The target is a bacterial nucleotidyltransferase-like protein: MPAHELTSLDLAPRHLQLVLNLLCQHTPHAEVWAYGSRVSGGAQECSDLDLVLRLPGALDQPVTGAAALTLALQESLLPISVDIHQWAQLPESFRRNIDAAHIVLQTGQPAPG

The starting design is a 91-residue minibinder: NSNYEIEDEEKDDKLFGLLIKMRNGKAAIKIIVSKYKDKYDIKIIYADGSKISFERDAKEDGYKWLEEIKEKIKELPEEVQEEVIKKLASQ

Co-folded model of the target and the binder:
Amino acid sequence: MPAHELTSLDLAPRHLQLVLNLLCQHTPHAEVWAYGSRVSGGAQECSDLDLVLRLPGALDQPVTGAAALTLALQESLLPISVDIHQWAQLPESFRRNIDAAHIVLQTGQPAPG
Amino acid sequence: NSNYEIEDEEKDDKLFGLLIKMRNGKAAIKIIVSKYKDKYDIKIIYADGSKISFERDAKEDGYKWLEEIKEKIKELPEEVQEEVIKKLASQ
């Protein structure tokens, strides 16, 4: 099931792998969801990849490392614009829409123990 | 001889990206071009994260997509602008 969820994302596998690597490198503790047209349909080749960063144990807190992640995506050879949002800063209606249709890209590493 | 270098991803029939970097490794501008049928979708992402996008029709607009890109990268040295346009035109 999880592998099929990732393959349903409208994104070339090599681009997905680059995104996943940067997510793990810069925001390893975040749960990360993809949403928008690449999940729900209607995406074109240069459509944005819409991501939201979440901390499942503290959903009202923004994820640290998001600025570094954004810079790393800009500096990569990824030919797609990636929009990074913080779950903690989204309006409730937007959160409901994202919750209704998303793909989990990263579940988040637990904090060192 | 410039402070910039241009990196490109391997060619795709429909999607092409250029990353223009300063030699210290910082990104200056990323240009993303998508071609579908006779339409070009262009996104330009500047170093501060600001973005612009536009669409051009190759049948109606000819090479205006290249002219518009050149206008939007005027902050770069002229020789870098010319190299960017040359790489895009070869796609």

The site on the target includes helical Arg14 and His15, the loop from Gln44 to Asp48, and a stretch from Leu71 to Asp83 that runs from a helix through a loop into a strand. All structures and outcomes here are computed rather than measured, with binding changes reflecting how a prediction model rates each variant's interface. Each mutant is made from the binder that is the running best, initially the starting design, and compared with it.

What happens when Ile32 goes to Ser and Lys51 to Asn? On the binder's strands, Ile32 rests against target Pro79 and Ile80, while Lys51 hydrogen-bonds to target Ser81 and pairs with Asp83. The combination is expected to hurt. The model cannot place this mutant reliably, and losing either the nonpolar or the polar contacts could be responsible.

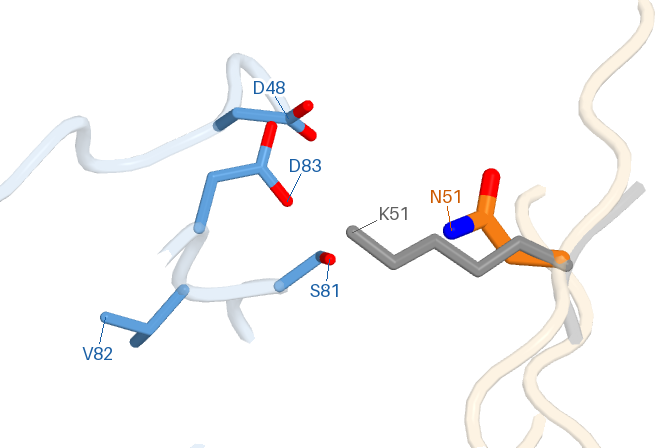
Lys51 to Asn overlaid on the earlier pose, with the old side chain gray, the new orange, and target Asp48, Ser81, Val82 and Asp83 blue. Dashes in these pictures mark polar contacts in a single prediction; some don't hold up in repeat predictions, and the text doesn't count them.

What does Ala27 to Arg do? This loop alanine touches target Glu75. Binding is expected to stay about the same. Despite its complementary charge, the arginine finds no lasting partner, and it is not kept.

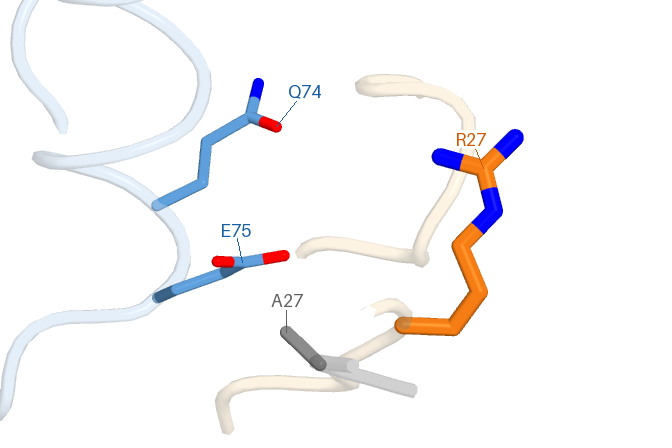
Ala27 to Arg beside target Gln74 and Glu75.

How do Leu15 to Ile and Lys30 to Ser fare together? Leu15, on the second strand, contacts target Glu45 and Pro79. Lys30, on the third, hydrogen-bonds to the target backbone at Leu73, Gln74, Ser76 and Leu78. These mutations are expected to hurt. No dependable pose emerges, and this mutant alone cannot apportion the blame.

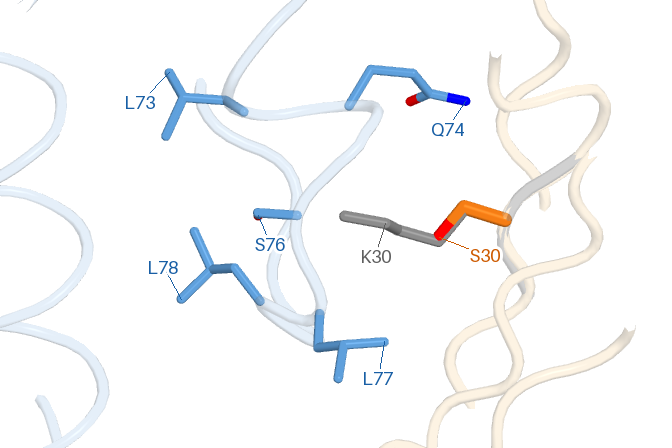
Lys30 to Ser overlaid on the earlier pose, near target Leu73, Gln74, Ser76 and Leu78.

And Lys30 to Ser alone? The lysine's backbone partners lie where a target helix ends. Replacing it is expected to hurt, even with Leu15 intact. The pose becomes uncertain, probably because serine lacks the reach and positive charge to cap the carbonyl oxygens exposed there.

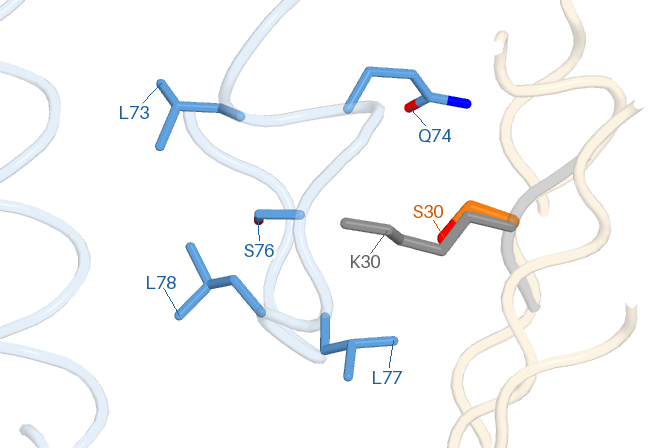
Lys30 to Ser on the earlier pose, with target Leu73, Gln74 and Ser76 through Leu78.

What follows from Leu19 to Lys? This second-strand leucine lies against target Glu75 and Leu77. The mutation is expected to hurt. The binder has no clear placement, suggesting that nonpolar contact here matters more than a possible charge pair with the target's glutamate.

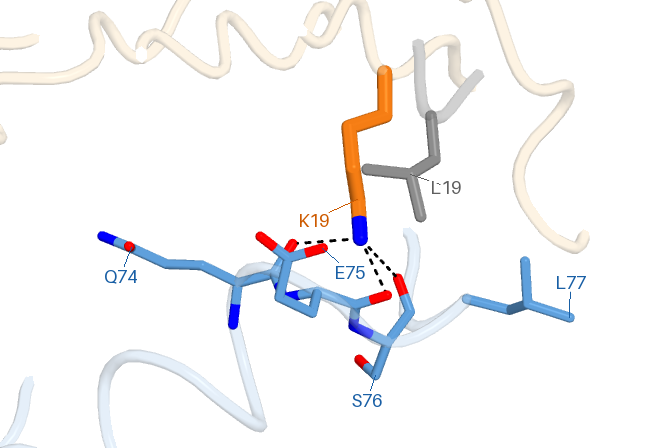
Leu19 to Lys beside target Gln74 through Leu77.

How about Ile45 to Asn? On the fourth strand, Ile45 touches target Gln74 and Ser81, and its backbone hydrogen-bonds to that glutamine. Little change is expected, so the running best stands. Asparagine retains the backbone bond and gains a hydrogen bond to target Ser81 as binder Lys51 loses its own, perhaps an even trade.

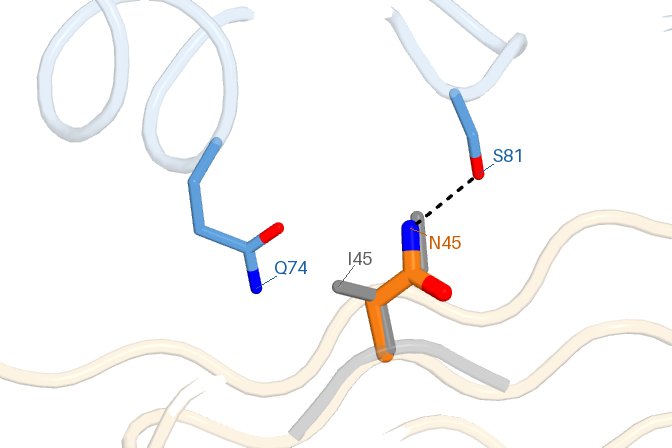
Ile45 to Asn with target Gln74 and Ser81.

What if Lys30 goes to His and Ile32 to Leu? The lysine caps the target helix, and the isoleucine covers target Pro79 and Ile80. Together the changes are expected to hurt. The model settles on no firm pose. Histidine may be too short and too weakly charged for the cap, though the leucine's effect is not isolated.

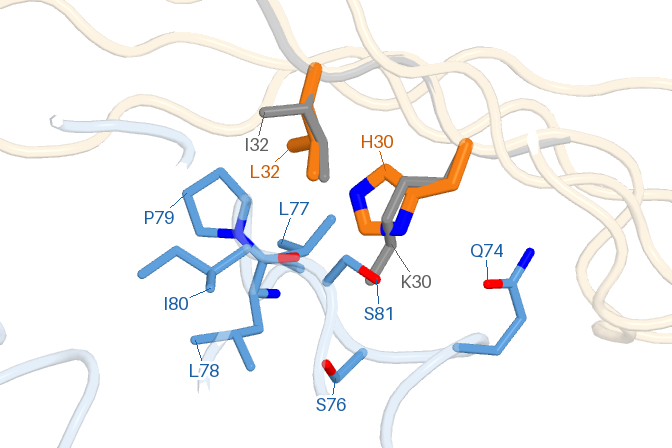
Lys30 to His and Ile32 to Leu on the earlier pose, with target Gln74 and Ser76 through Ser81.

What comes of Tyr46 to Gln? This fourth-strand tyrosine only grazes target Gln74. The mutation is expected to help greatly, and the mutant becomes the running best. The Gln46 backbone hydrogen-bonds to target Gln74. Elsewhere, the backbone of binder Glu10 bonds to target Arg14, and binder Lys11 meets target Ala12 and pairs with Glu45. The binder may sit differently, but the new side chain's contacts do not explain the gain.

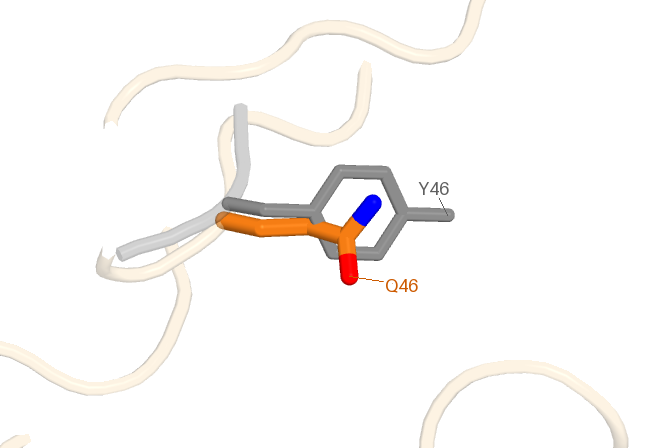
Tyr46 to Gln, with no target residue close enough to draw.

What is the effect of Lys43 to Gly? From the fourth strand, Lys43 hydrogen-bonds to the backbone of target Cys46 and forms a salt bridge with Asp48. The mutation is expected to hurt badly. No reliable pose remains, plausibly because glycine removes those interactions and may loosen the strand.

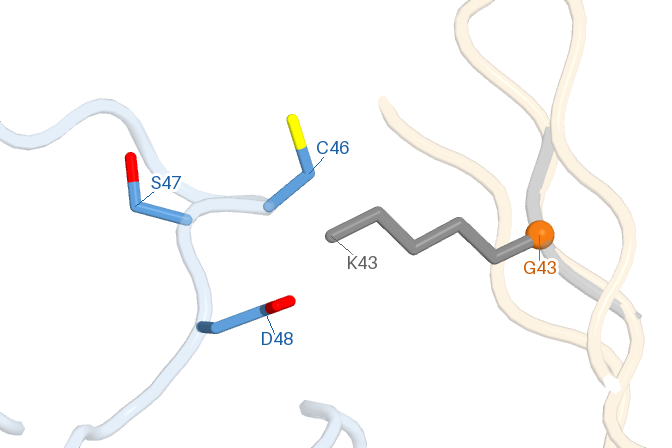
Lys43 to Gly on the earlier pose, near target Cys46, Ser47 and Asp48.

How does Leu19 to Tyr compare? The leucine still adjoins target Glu75 and Leu77. Tyrosine is expected to hurt severely. The complex is poorly defined, and together with the lysine result, this suggests a spot suited to a modestly sized nonpolar side chain.

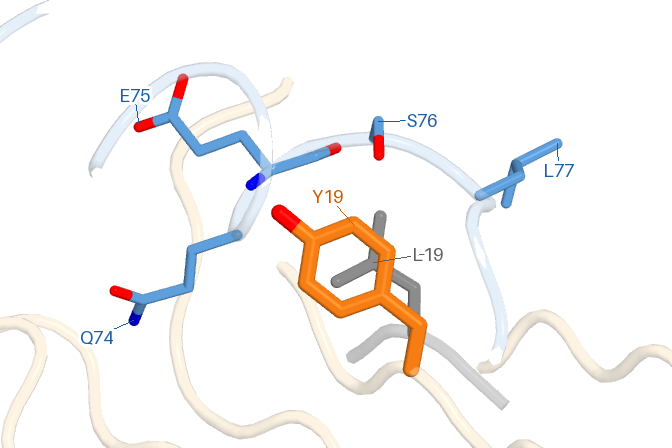
Leu19 to Tyr beside target Gln74 through Leu77.

What about Glu9 to Leu? This loop glutamate pairs with target Arg14, hydrogen-bonds to His15 and touches Leu77 and Pro79. The swap is expected to help a great deal and joins Gln46 in the running best. Leucine keeps only the nonpolar contacts. Binder Glu10 trades its bond to target Arg14 for packing and a backbone bond with Leu77, while binder Lys11 releases target Ala12 and Glu45. The loop probably fits the hydrophobic patch better this way.

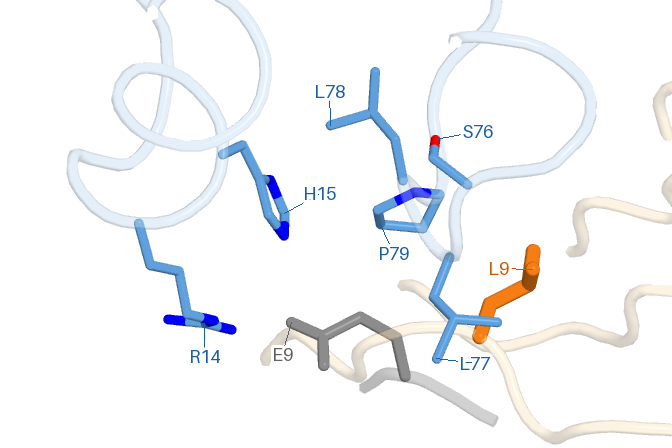
Glu9 to Leu among target Arg14, His15, Leu77 and Pro79.

What does Lys14 to Gly change? This loop lysine leans on target Glu45. The expected effect is neutral, and lysine stays. Glycine makes no persistent contact, so the original one seems to contribute little.

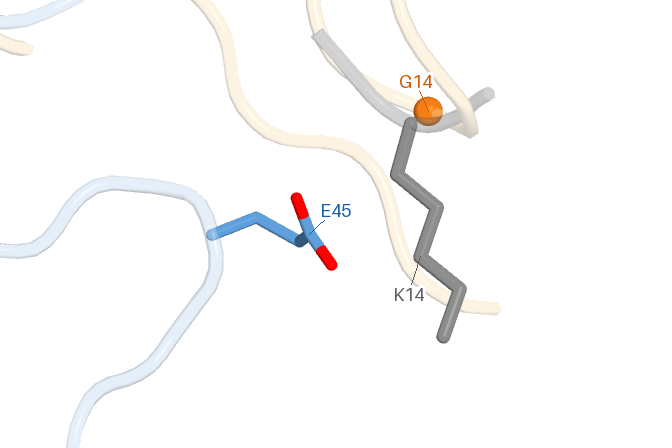
Lys14 to Gly near target Glu45.

Where do Glu10 to Leu and Ser34 to Ala lead? Loop residue Glu10 lies against target Leu77, their backbones hydrogen-bonded, and third-strand Ser34 touches target Cys46. The pair is expected to help, and both are carried forward. Leu10 preserves the old contacts, nestles against target Arg14 and His15, and bonds to that histidine through its backbone. Ala34 still meets the cysteine, and binder Tyr36 now engages target Glu45. Broader packing may explain the gain, but neither mutation can be credited alone.

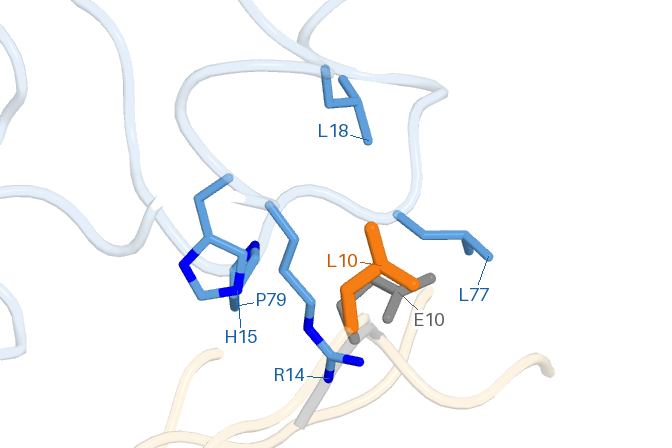
Glu10 to Leu among target Arg14, His15, Leu18, Leu77 and Pro79.

How does Lys26 to Leu turn out? This loop lysine contacts target Leu71 and Glu75. The mutation is expected to make little difference and is not adopted. Leucine holds no stable contact, implying that this position is peripheral.

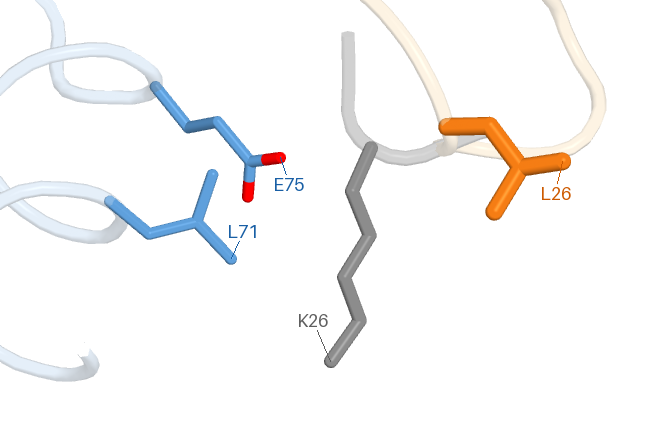
Lys26 to Leu near target Leu71 and Glu75.

What happens with Lys30 to Gln? The lysine still bonds to the backbone at the target's helix end. The mutation is expected to hurt greatly. The binder's placement becomes doubtful even though glutamine can donate hydrogen bonds, which points to a need for lysine's charge and length.

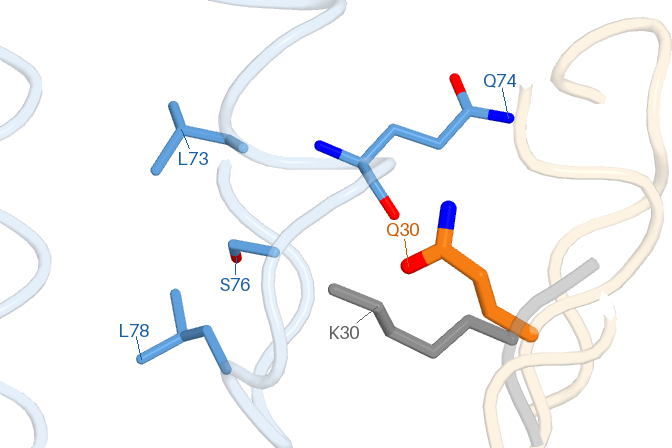
Lys30 to Gln on the earlier pose, with target Leu73, Gln74, Ser76 and Leu78.

And Lys30 to Thr with Lys51 to Tyr? Lys30 supplies the helix cap, while Lys51 bridges target Asp48 and Asp83 and hydrogen-bonds to Ser81. Changing both is expected to hurt heavily. No trustworthy pose results. The lost cap may be enough to explain this, leaving the tyrosine's share unknown.

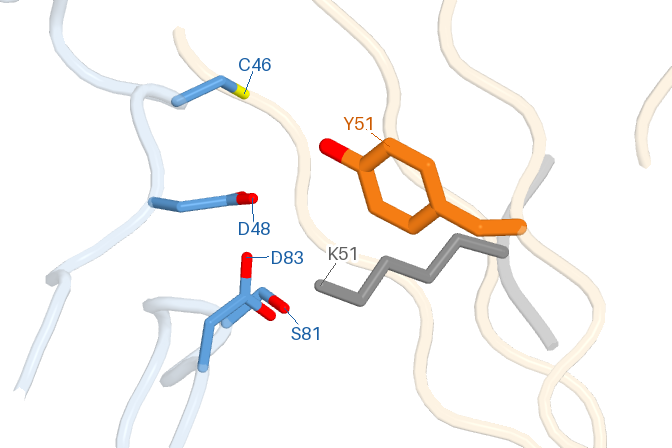
Lys51 to Tyr on the earlier pose, with target Cys46, Asp48, Ser81 and Asp83.

What do Lys26 to Arg and Tyr36 to Glu bring? Both sit in loops, Lys26 against target Leu71 and Glu75, and Tyr36 against target Glu45, bonding to its backbone. Expected binding is much the same, and neither mutation is kept. Arg26 just brushes target Glu75, and Glu36 sits near the like-charged target Glu45. Loop flexibility may soften that repulsion.

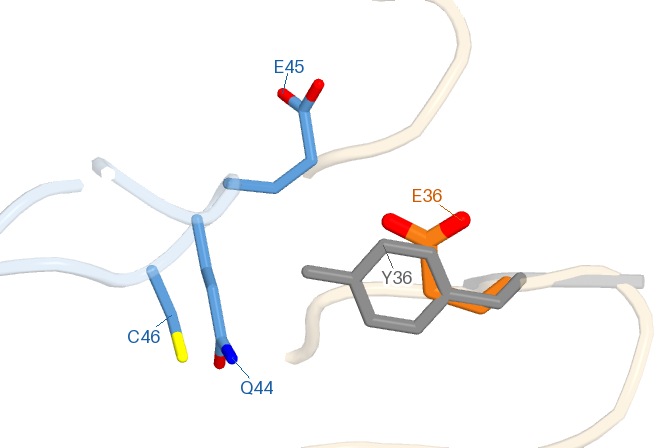
Tyr36 to Glu beside target Gln44, Glu45 and Cys46.

How does Lys43 to Leu fare? The lysine engages target Asp48 and the Cys46 backbone. Leucine is expected to hurt. It only skims target Ser81 and, like glycine, can supply neither the salt bridge nor the hydrogen bond, which likely explains the loss.

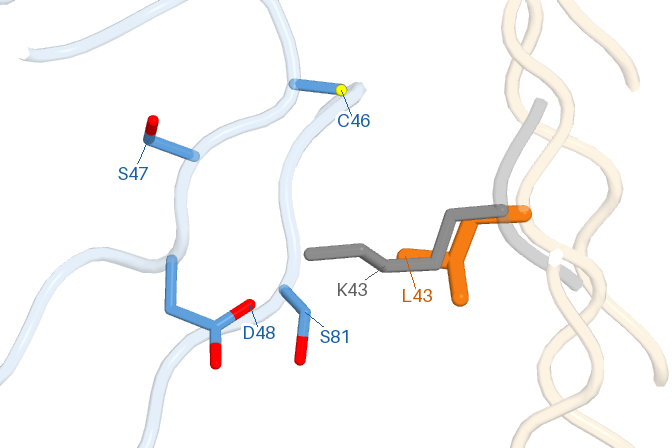
Lys43 to Leu near target Cys46, Ser47, Asp48 and Ser81.

The best design overall carries Glu9 to Leu, Glu10 to Leu, Ser34 to Ala and Tyr46 to Gln. It has a confidently modelled interface and is predicted to bind far better than the start: NSNYEIEDLLKDDKLFGLLIKMRNGKAAIKIIVAKYKDKYDIKIIQADGSKISFERDAKEDGYKWLEEIKEKIKELPEEVQEEVIKKLASQ

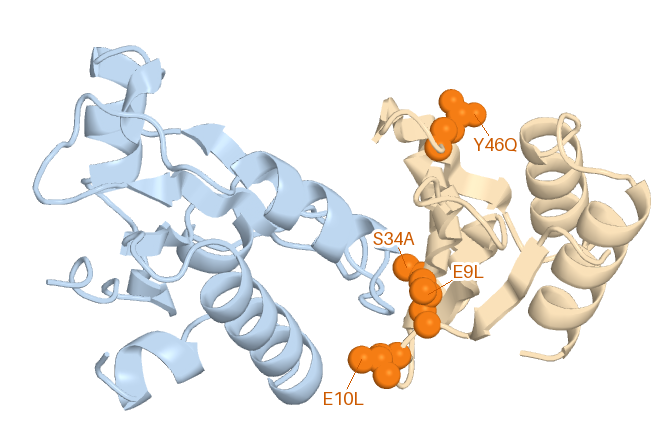
The final complex, with the target pale blue, the binder pale orange and side chains that differ from the start as orange spheres.

So what does this target want from a binder? The predictions favor lysine at binder position 30 to cap the target helix, and at 43 to meet target Cys46 and Asp48. They favor leucine at 9 and 19, around target Leu77, and glutamine over tyrosine at 46. Binder Leu10, Leu15, Ile32 and Ala34 add nonpolar contact, and Lys51 complements the target's aspartates, though these positions are changed only in pairs.

Binder positions 14, 26, 27, 36 and 45 tolerate the replacements tried, without gain. The predictions argue against replacing Lys30 or Lys43, putting a charged or aromatic side chain at 19, or assuming that an opposite charge near a target glutamate will help by itself.